How does a small antibody grip a surface that is part charge and part grease? This site on the archaeal twitching motility protein PilT set acidic side chains, which are costly to bury without a partner, beside hydrophobic ones on neighboring helices and a loop. The binder was a nanobody, numbered here sequentially along its chain, as is the target. All structures and binding outcomes described here are computational predictions, not measurements.

Target: MVMRKMKVVADTNFLLMPFQFKINLDAELRRLFGKYEVYVPSAVLEELENIGATDAKAALKLASRYRVVKCPECMEADECVLWVAKSIGGAVMTNDKVLREWARREGLAVVYMRGKSHLVCDGVQ

Starting nanobody: QVQLQESGGGLVQAGGSLRLSCAASGSDLSSFPATWYRQAPGKQREWVATMSITGRTSYASSVEGRFTLSRDNAKNTVYLQMNSLKPEDTAVYYCNLSNVFESYWGQGTQVTVSS

A model of the two together, with the target as the first chain:
């Protein structure tokens, strides 16, 4: 069996973060997990498209490197992040305290920014 | 293994009400978005309503204001309260729980609305 990769699911604000705070997302995820796979729910991409600002366009380009998962019709981005993470047994990547609390309630690890400078993970391993 | 059992369908006059139930076994219903679909004879299956993992509800425009989702976690059951029923609501109603990989369906329950 191939070595297990850490699966992580990105929220909208988390994809904007590298361009707002100059964080190298891939370097931080490699530091935390070694091997990882990033999943982006389709509703998150739709939110980025609707924002339309320079950071959102950069975040869309970053997201194009990751795996997109189609959300059920009419599902909000935060709901779809939970749905994907529950489905694949992945960690939720979000800076939103409410979504972090829901993810932890569902038994999922969370990845978030600390001190505007680096990422931390809670509930892994 | 997740199993779903719909109930509560029947024959009702236009303007009447029915409450459909979808009882789940083999997994906690609250771990999935719960969706109702319906299919009239000769037509494609139509989305009706969804309750998300966090409990938010959404409805097709054709039923909004008339249909209401609710959930009883102790009974592991989701309900579709259907009010002000119209003949065009006549269909087999199906409950669905799904994740990215798997989709679970009940057998369906017939709703018939006479004029």
């Amino acid at each position: 069996m191939v070595m297990r990769k850490m699966k992580v699911v990105a929220d909208t604000n988390f994809l904007l973060m590298p361009f707002q705070f100059k964080i190298n997302l891939d370097a931080e995820l490699r530091r935390l997990f070694g091997k990882y796979e990033v999943y982006v729910p389709s509703a998150v991409l739709e939110e980025l498209e609707n924002i339309g600002a320079t950071d959102a366009k950069a975040a869309l380009k970053l997201a194009s490197r990751y795996r997109v998962v189609k959300c059920p019709e009419c599902m909000e981005a935060d709901e779809c992040v939970l749905w994907v993470a529950k489905s694949i047994g992945g960690a939720v990547m979000t800076n939103d305290k409410v979504l972090r609390e829901w993810a932890r309630r569902e038994g999922l690890a969370v990845v978030y920014m600390r001190g505007k400078s680096h990422l931390v993970c809670d509930g892994v391993q | 293994q997740v199993q779903l059992q719909e109930s509560g369908g029947g024959l009702v006059q236009a303007g009447g009400s029915l409450r459909l139930s979808c009882a789940a076994s083999g997994s906690d219903l609250s771990s999935f978005p719960a969706t109702w679909y319906r299919q009239a004879p000769g037509k494609q299956r139509e989305w009706v309503a969804t309750m998300s993992i966090t409990g938010r509800t959404s409805y097709a425009s054709s039923v909004e204001g008339r249909f209401t989702l609710s959930r009883d976690n102790a009974k592991n059951t989701v309900y579709l309260q259907m009010n002000s029923l119209k003949p065009e609501d006549t269909a087999v109603y199906y409950c669905n729980l799904s994740n990215v990989f798997e989709s679970y369906w009940g057998q369906g329950t017939q709703v018939t609305v006479s004029s």

In the starting model, CDR2 faced the target's Asp78 and Glu79, CDR1 lay against its Met75 and Trp83, and CDR3 covered the helix running from Trp83 to Ile88. Each mutant was built on the best design so far, the incumbent, and compared with it.

The first mutant was T54S, in CDR2, where Thr54 hydrogen-bonded to the target's Glu79 and packed against Glu79 and Trp102. The calculation strongly disfavored it, and no reliable pose emerged. Serine keeps the hydroxyl but lacks the methyl, whose packing may have mattered in this particular background.

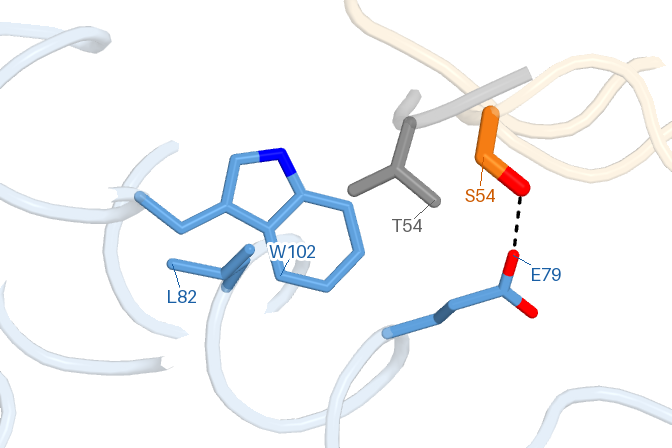
T54S near the target's Glu79, Leu82 and Trp102, with the old side chain gray, the new one orange and target residues blue. These views use one predicted model apiece and draw its polar contacts as dashes; the text follows the consensus of the predictions, so the two can differ.

S52R replaced another CDR2 residue that touched and hydrogen-bonded to the target's Glu79. Predicted affinity decreased sharply, and the binding mode became uncertain. Arginine might seem a natural partner for an acid, but its long, charged side chain may have been hard to accommodate in a spot also bordered by the target's Met75.

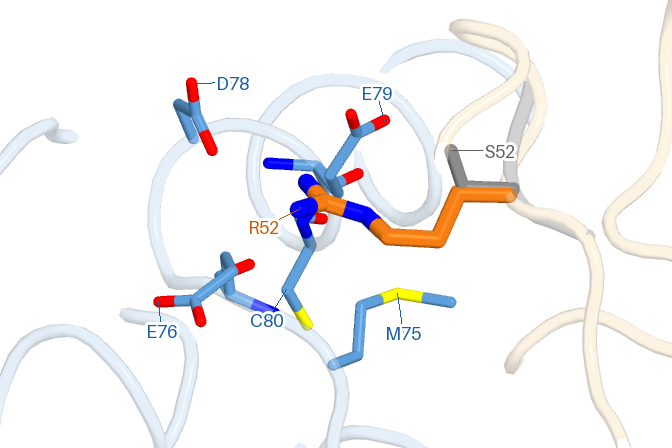
S52R laid onto the earlier pose, near the target's Met75, Glu76, Asp78 and Glu79.

In CDR3, F101R replaced a ring that rested on the target's Ile88. The result was a large predicted loss, with no dependable model of the complex. A charged side chain is probably a poor cover for isoleucine.

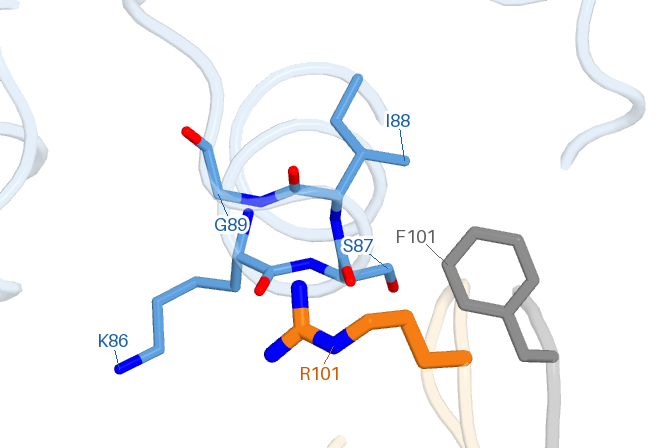
F101R laid onto the earlier pose, beside the target's Lys86, Ser87 and Ile88.

S52R+R56S+V100T+F101W altered both loops. Besides Ser52 and Phe101, it replaced Arg56, salt-bridged to the target's Asp78 and Glu79, and Val100, nestled among its Val69, Trp83, Val84 and Ser87. This combination was expected to hurt badly and could not be placed with confidence. S52R had already been costly alone, so the other changes could not be judged.

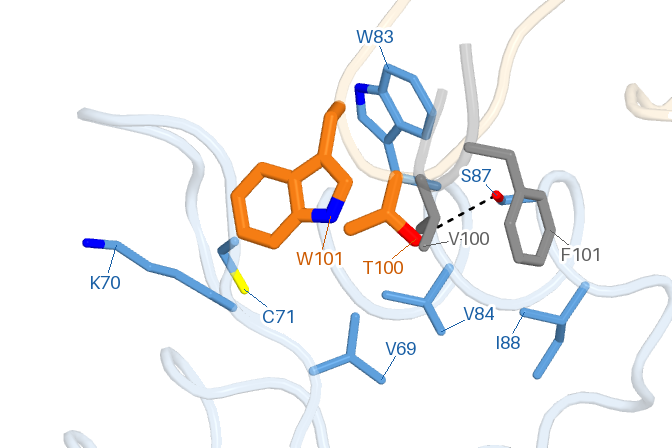
V100T+F101W among the target's Val69, Trp83, Val84, Ser87 and Ile88.

F101H set a smaller, more polar ring where Phe101 met the target's Ile88. The calculation disfavored it, though less severely than arginine. The pose was again uncertain, but the two results suggested that this position preferred a nonpolar side chain.

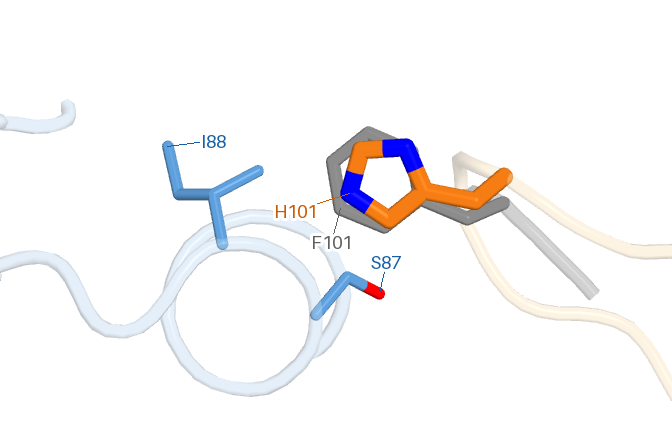
F101H next to the target's Ser87 and Ile88.

Next came P33L+A34V+S52F+N99T. Pro33 lay on the target's Met75 and Trp83, Ser52 bonded to Glu79, and Asn99 touched Ser87, while Ala34 had no steady contact. Predicted affinity decreased. Without a trustworthy pose, the cost could not be traced to any one change.

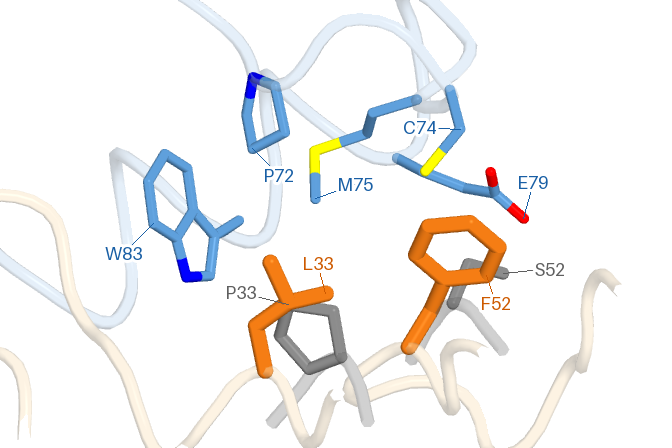
P33L+S52F near the target's Pro72, Met75, Glu79 and Trp83.

S31L+R56I+V100S+F101L replaced Ser31, which grazed the target's Lys86, along with the salt-bridging Arg56 and the hydrophobic CDR3 pair. A large predicted loss followed, and the complex was poorly defined. Giving up charge pairing and nonpolar bulk together was a plausible cause.

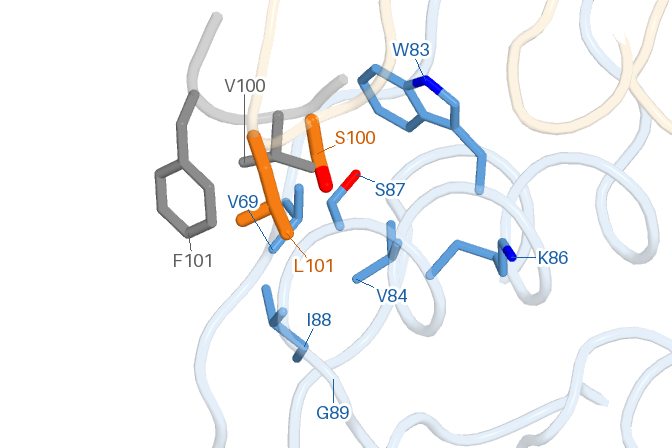
V100S+F101L laid onto the earlier pose, by the target's Val69, Trp83, Val84 and Ile88.

V100I added one carbon to the valine that packed against the target's Val69, Trp83, Val84 and Ser87 and made a backbone hydrogen bond to Ser87. Predicted affinity was essentially unchanged, so the starting design remained the incumbent. Ile100 kept all those contacts and also reached Ile88. The pocket apparently had room for more, but did not reward it.

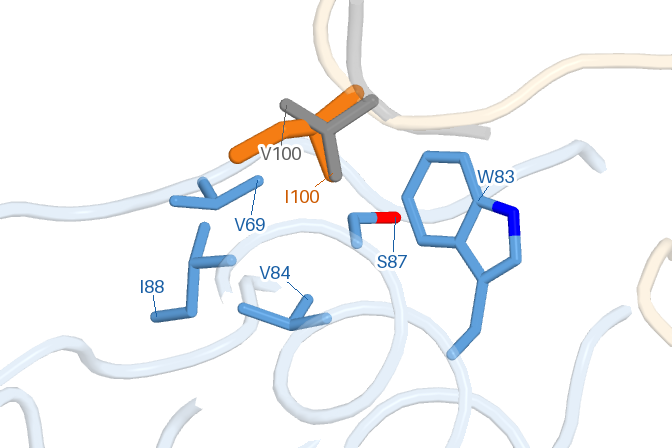
V100I among the target's Val69, Trp83, Val84, Ser87 and Ile88.

S30D+A34I+S52F joined changes at two CDR1 positions lacking steady contacts with replacement of Ser52, a hydrogen-bond partner of the target's Glu79. The calculation favored this mutant, which became the incumbent. Phe52 packed on the target's Cys74, Met75 and Glu79, Asp30 grazed Glu106, and Ile34 made no steady contact. The binder's Phe32 also reached Lys86 and its Arg56 reached Glu76, while Pro33 left Met75 and Thr54 left Glu79. The ring's broader packing was a likely contributor, but S52F was never tested alone and had also appeared in a disfavored combination.

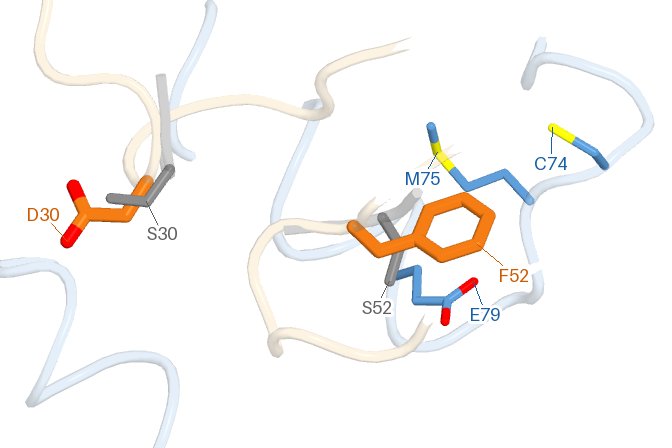
S52F+S30D, with the target's Cys74, Met75 and Glu79.

On that background, S31T+F32Q+P33V+R56I replaced three CDR1 residues that between them touched the target's Lys86, Trp83 and, faintly, Glu106, plus the arginine paired with Glu79. It was expected to hurt greatly, and no convincing pose was found. Like the earlier mutants lacking Arg56, it may have suffered from leaving an acid unpartnered, although the CDR1 changes could also have been responsible.

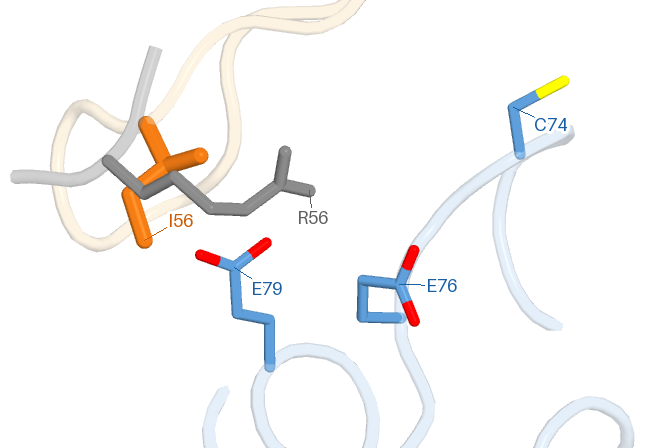
R56I near the target's Cys74, Glu76 and Glu79.

S58K changed a CDR2 serine that had no steady contact with the target. Predicted affinity increased, and the lysine was carried forward. Lys58 formed a salt bridge with the target's Glu76, packed on Cys74 and hydrogen-bonded to its backbone. Arg56 left Glu76, Thr54 regained Glu79, and Phe32 reached the target's Ser87. This isolated change suggested that a long, positive side chain could recruit an acid at the interface's edge.

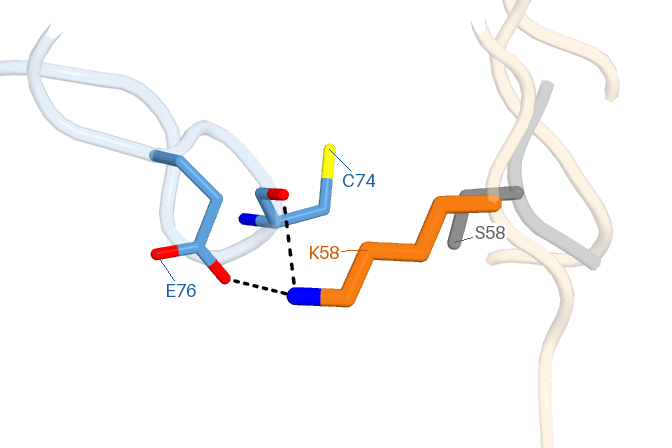
S58K beside the target's Cys74 and Glu76.

P33L was then tried alone, replacing a proline that now packed only on the target's Trp83. It brought a predicted loss. Leu33 touched Pro72, Met75 and Trp83, but the binder's Phe32 came away from Lys86 and Ser87, and Lys58 stopped packing on Cys74. In this setting, the wider reach apparently did not repay the rearrangement around it.

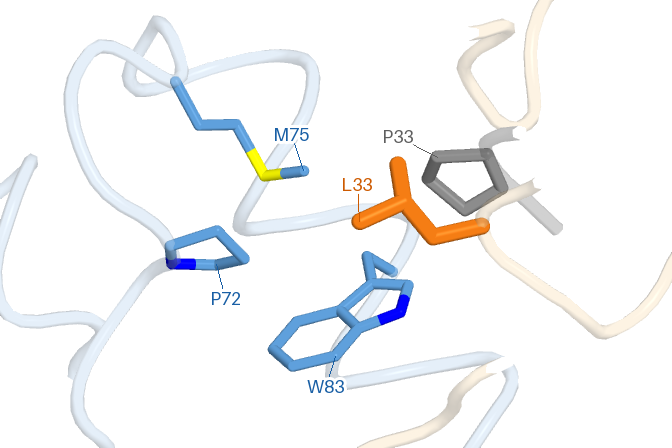
P33L against the target's Pro72, Met75 and Trp83.

S31N+P33L+T54S combined that change with replacements of Ser31, which brushed the target's Lys86, and Thr54, which contacted Glu79 and Trp102. The calculation showed no clear difference, and the incumbent stayed. Asn31 still brushed Lys86, Leu33 lay on Pro72 and Met75, and Ser54 kept the Glu79 hydrogen bond and Trp102 packing. Phe32 lost its contacts, and the framework's Trp47 left the target's Cys74. Two changes that had each been costly alone were thus tolerated here, a sign that their effects depended on their surroundings.

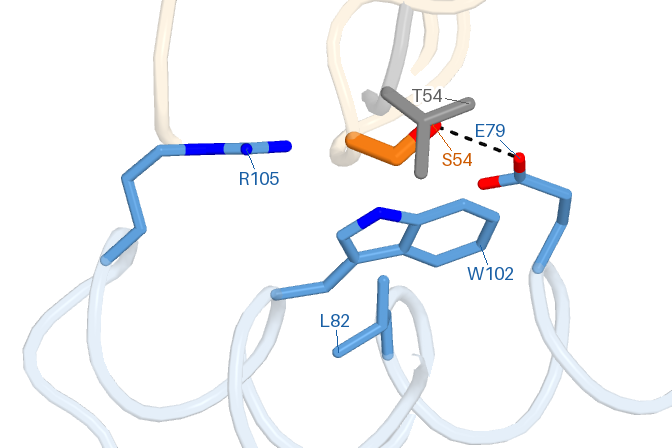
T54S with the target's Glu79, Leu82, Trp102 and Arg105.

P33Y put an aromatic ring where Pro33 met the target's Trp83. It was heavily disfavored by the calculation. Tyr33 reached Pro72, Met75 and Trp83, while Phe32 and Trp47 lost their packing. These contacts resembled those of the leucine mutants and did not explain the larger penalty, though the rigid ring may have fitted poorly.

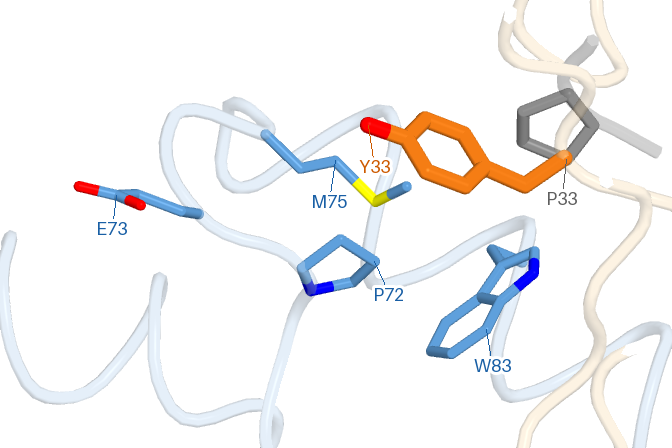
P33Y near the target's Pro72, Glu73, Met75 and Trp83.

S31E+V100R+F101W changed the lightly engaged Ser31, the pocket-filling Val100, and Phe101, now resting on the target's Ser87 and Ile88. Predicted affinity fell steeply, leaving no credible pose. Forcing arginine into a largely hydrophobic pocket was one likely reason.

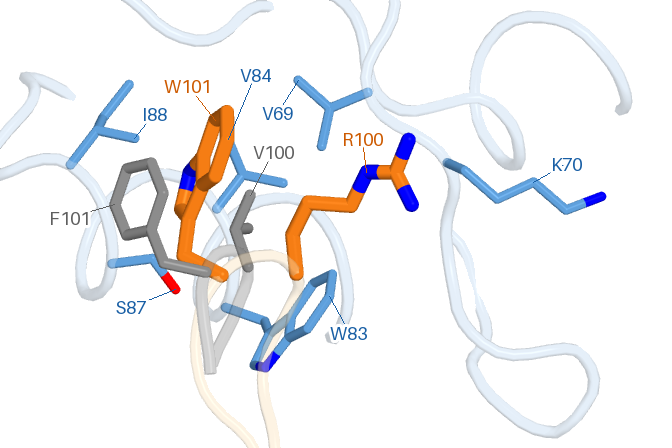
V100R+F101W laid onto the earlier pose, by the target's Val69, Trp83, Val84 and Ile88.

L29V+P33L+T54S+E102N again replaced Pro33, on the target's Trp83, and Thr54, on its Glu79 and Trp102, now alongside two binder residues without steady contacts. This was a predicted gain and gave a new incumbent. Leu33 and Ser54 made the same contacts as in the S31N combination, and Phe32 and Trp47 again let go. Val29 and Asn102 made no steady contacts, while Asp30 came near the target's like-charged Glu106. The contacts did not account for the gain. Removing a negative charge near an acidic site, or subtly reshaping CDR1, might have helped.

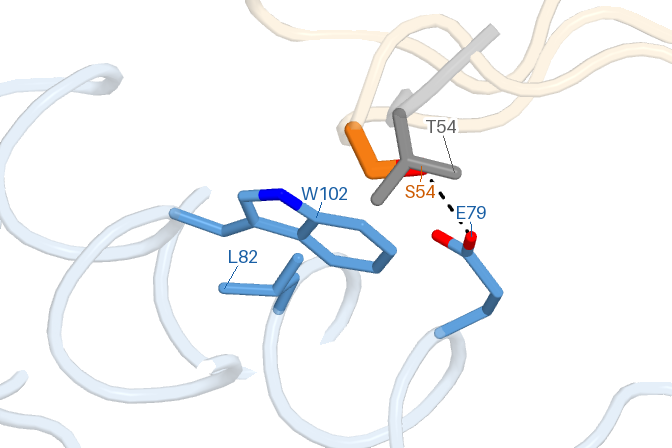
T54S beside the target's Glu79, Leu82 and Trp102.

D30I+F52L+F101Y replaced the aspartate near the target's Glu106, the ring on Met75 and Glu79, and the ring on Ser87 and Ile88. The calculation strongly disfavored it. Ile30 only skimmed Lys86 and Glu106, Leu52 lost Met75, and Tyr101 lost Ser87. Any relief of charge repulsion seemed to be outweighed by poorer packing.

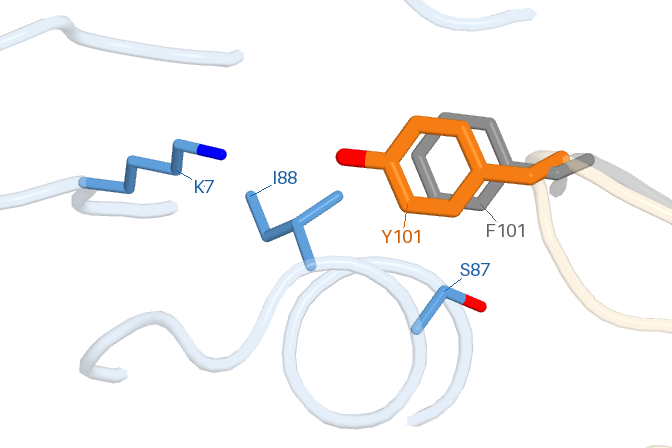
F101Y near the target's Lys7, Ser87 and Ile88.

F52M+N99R+F101W changed the same two rings and Asn99, which touched the target's Ser87. It produced a large predicted loss. Met52 and Arg99 retained their predecessors' partners and Asp30 moved away from Glu106, but Trp101 packed only on Ile88. So modest a shift did not fully explain the result, though every mutant replacing Phe101 had been disfavored.

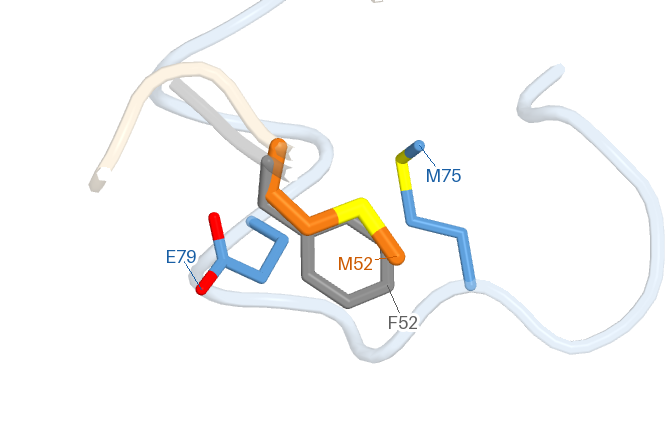
F52M against the target's Met75 and Glu79.

The best design overall therefore carried L29V+S30D+P33L+A34I+S52F+T54S+S58K+E102N. The calculation favored it over the start by a wide margin, with a confidently modelled interface.

Final nanobody: QVQLQESGGGLVQAGGSLRLSCAASGSDVDSFLITWYRQAPGKQREWVATMFISGRTKYASSVEGRFTLSRDNAKNTVYLQMNSLKPEDTAVYYCNLSNVFNSYWGQGTQVTVSS

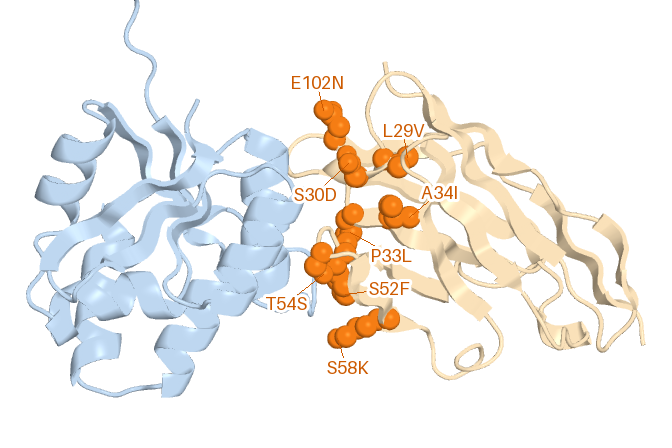
The final complex, with the target pale blue, the binder pale orange and side chains that differ from the start as orange spheres.

For this target, the predictions favored a hydrophobic CDR3 tip: valine or isoleucine at binder position 100, against the target's Val69, Trp83 and Val84, and phenylalanine at 101, over Ser87 and Ile88. Backbone hydrogen bonds from Ser98 and Val100 supported that patch.

Across the acidic region, they favored Arg56 paired with the target's Asp78 and Glu79, a small hydroxyl-bearing side chain at 54, and lysine at 58, whose bridge to Glu76 appeared on introduction but was not among the final model's main contacts. In that model the binder's Phe52 covered Met75, Ile53 lay across Leu82, Trp83, Lys86 and Glu106, and the framework's Arg71 paired with Glu106. Leucine at 33 was favored only in combination with other changes.

The predictions argued against arginine at 52, tyrosine at 33 and polar replacements at 101. Less directly, since these came only in combinations, they also argued against removing Arg56, making position 100 polar, or exchanging Phe52 for a side chain without a ring.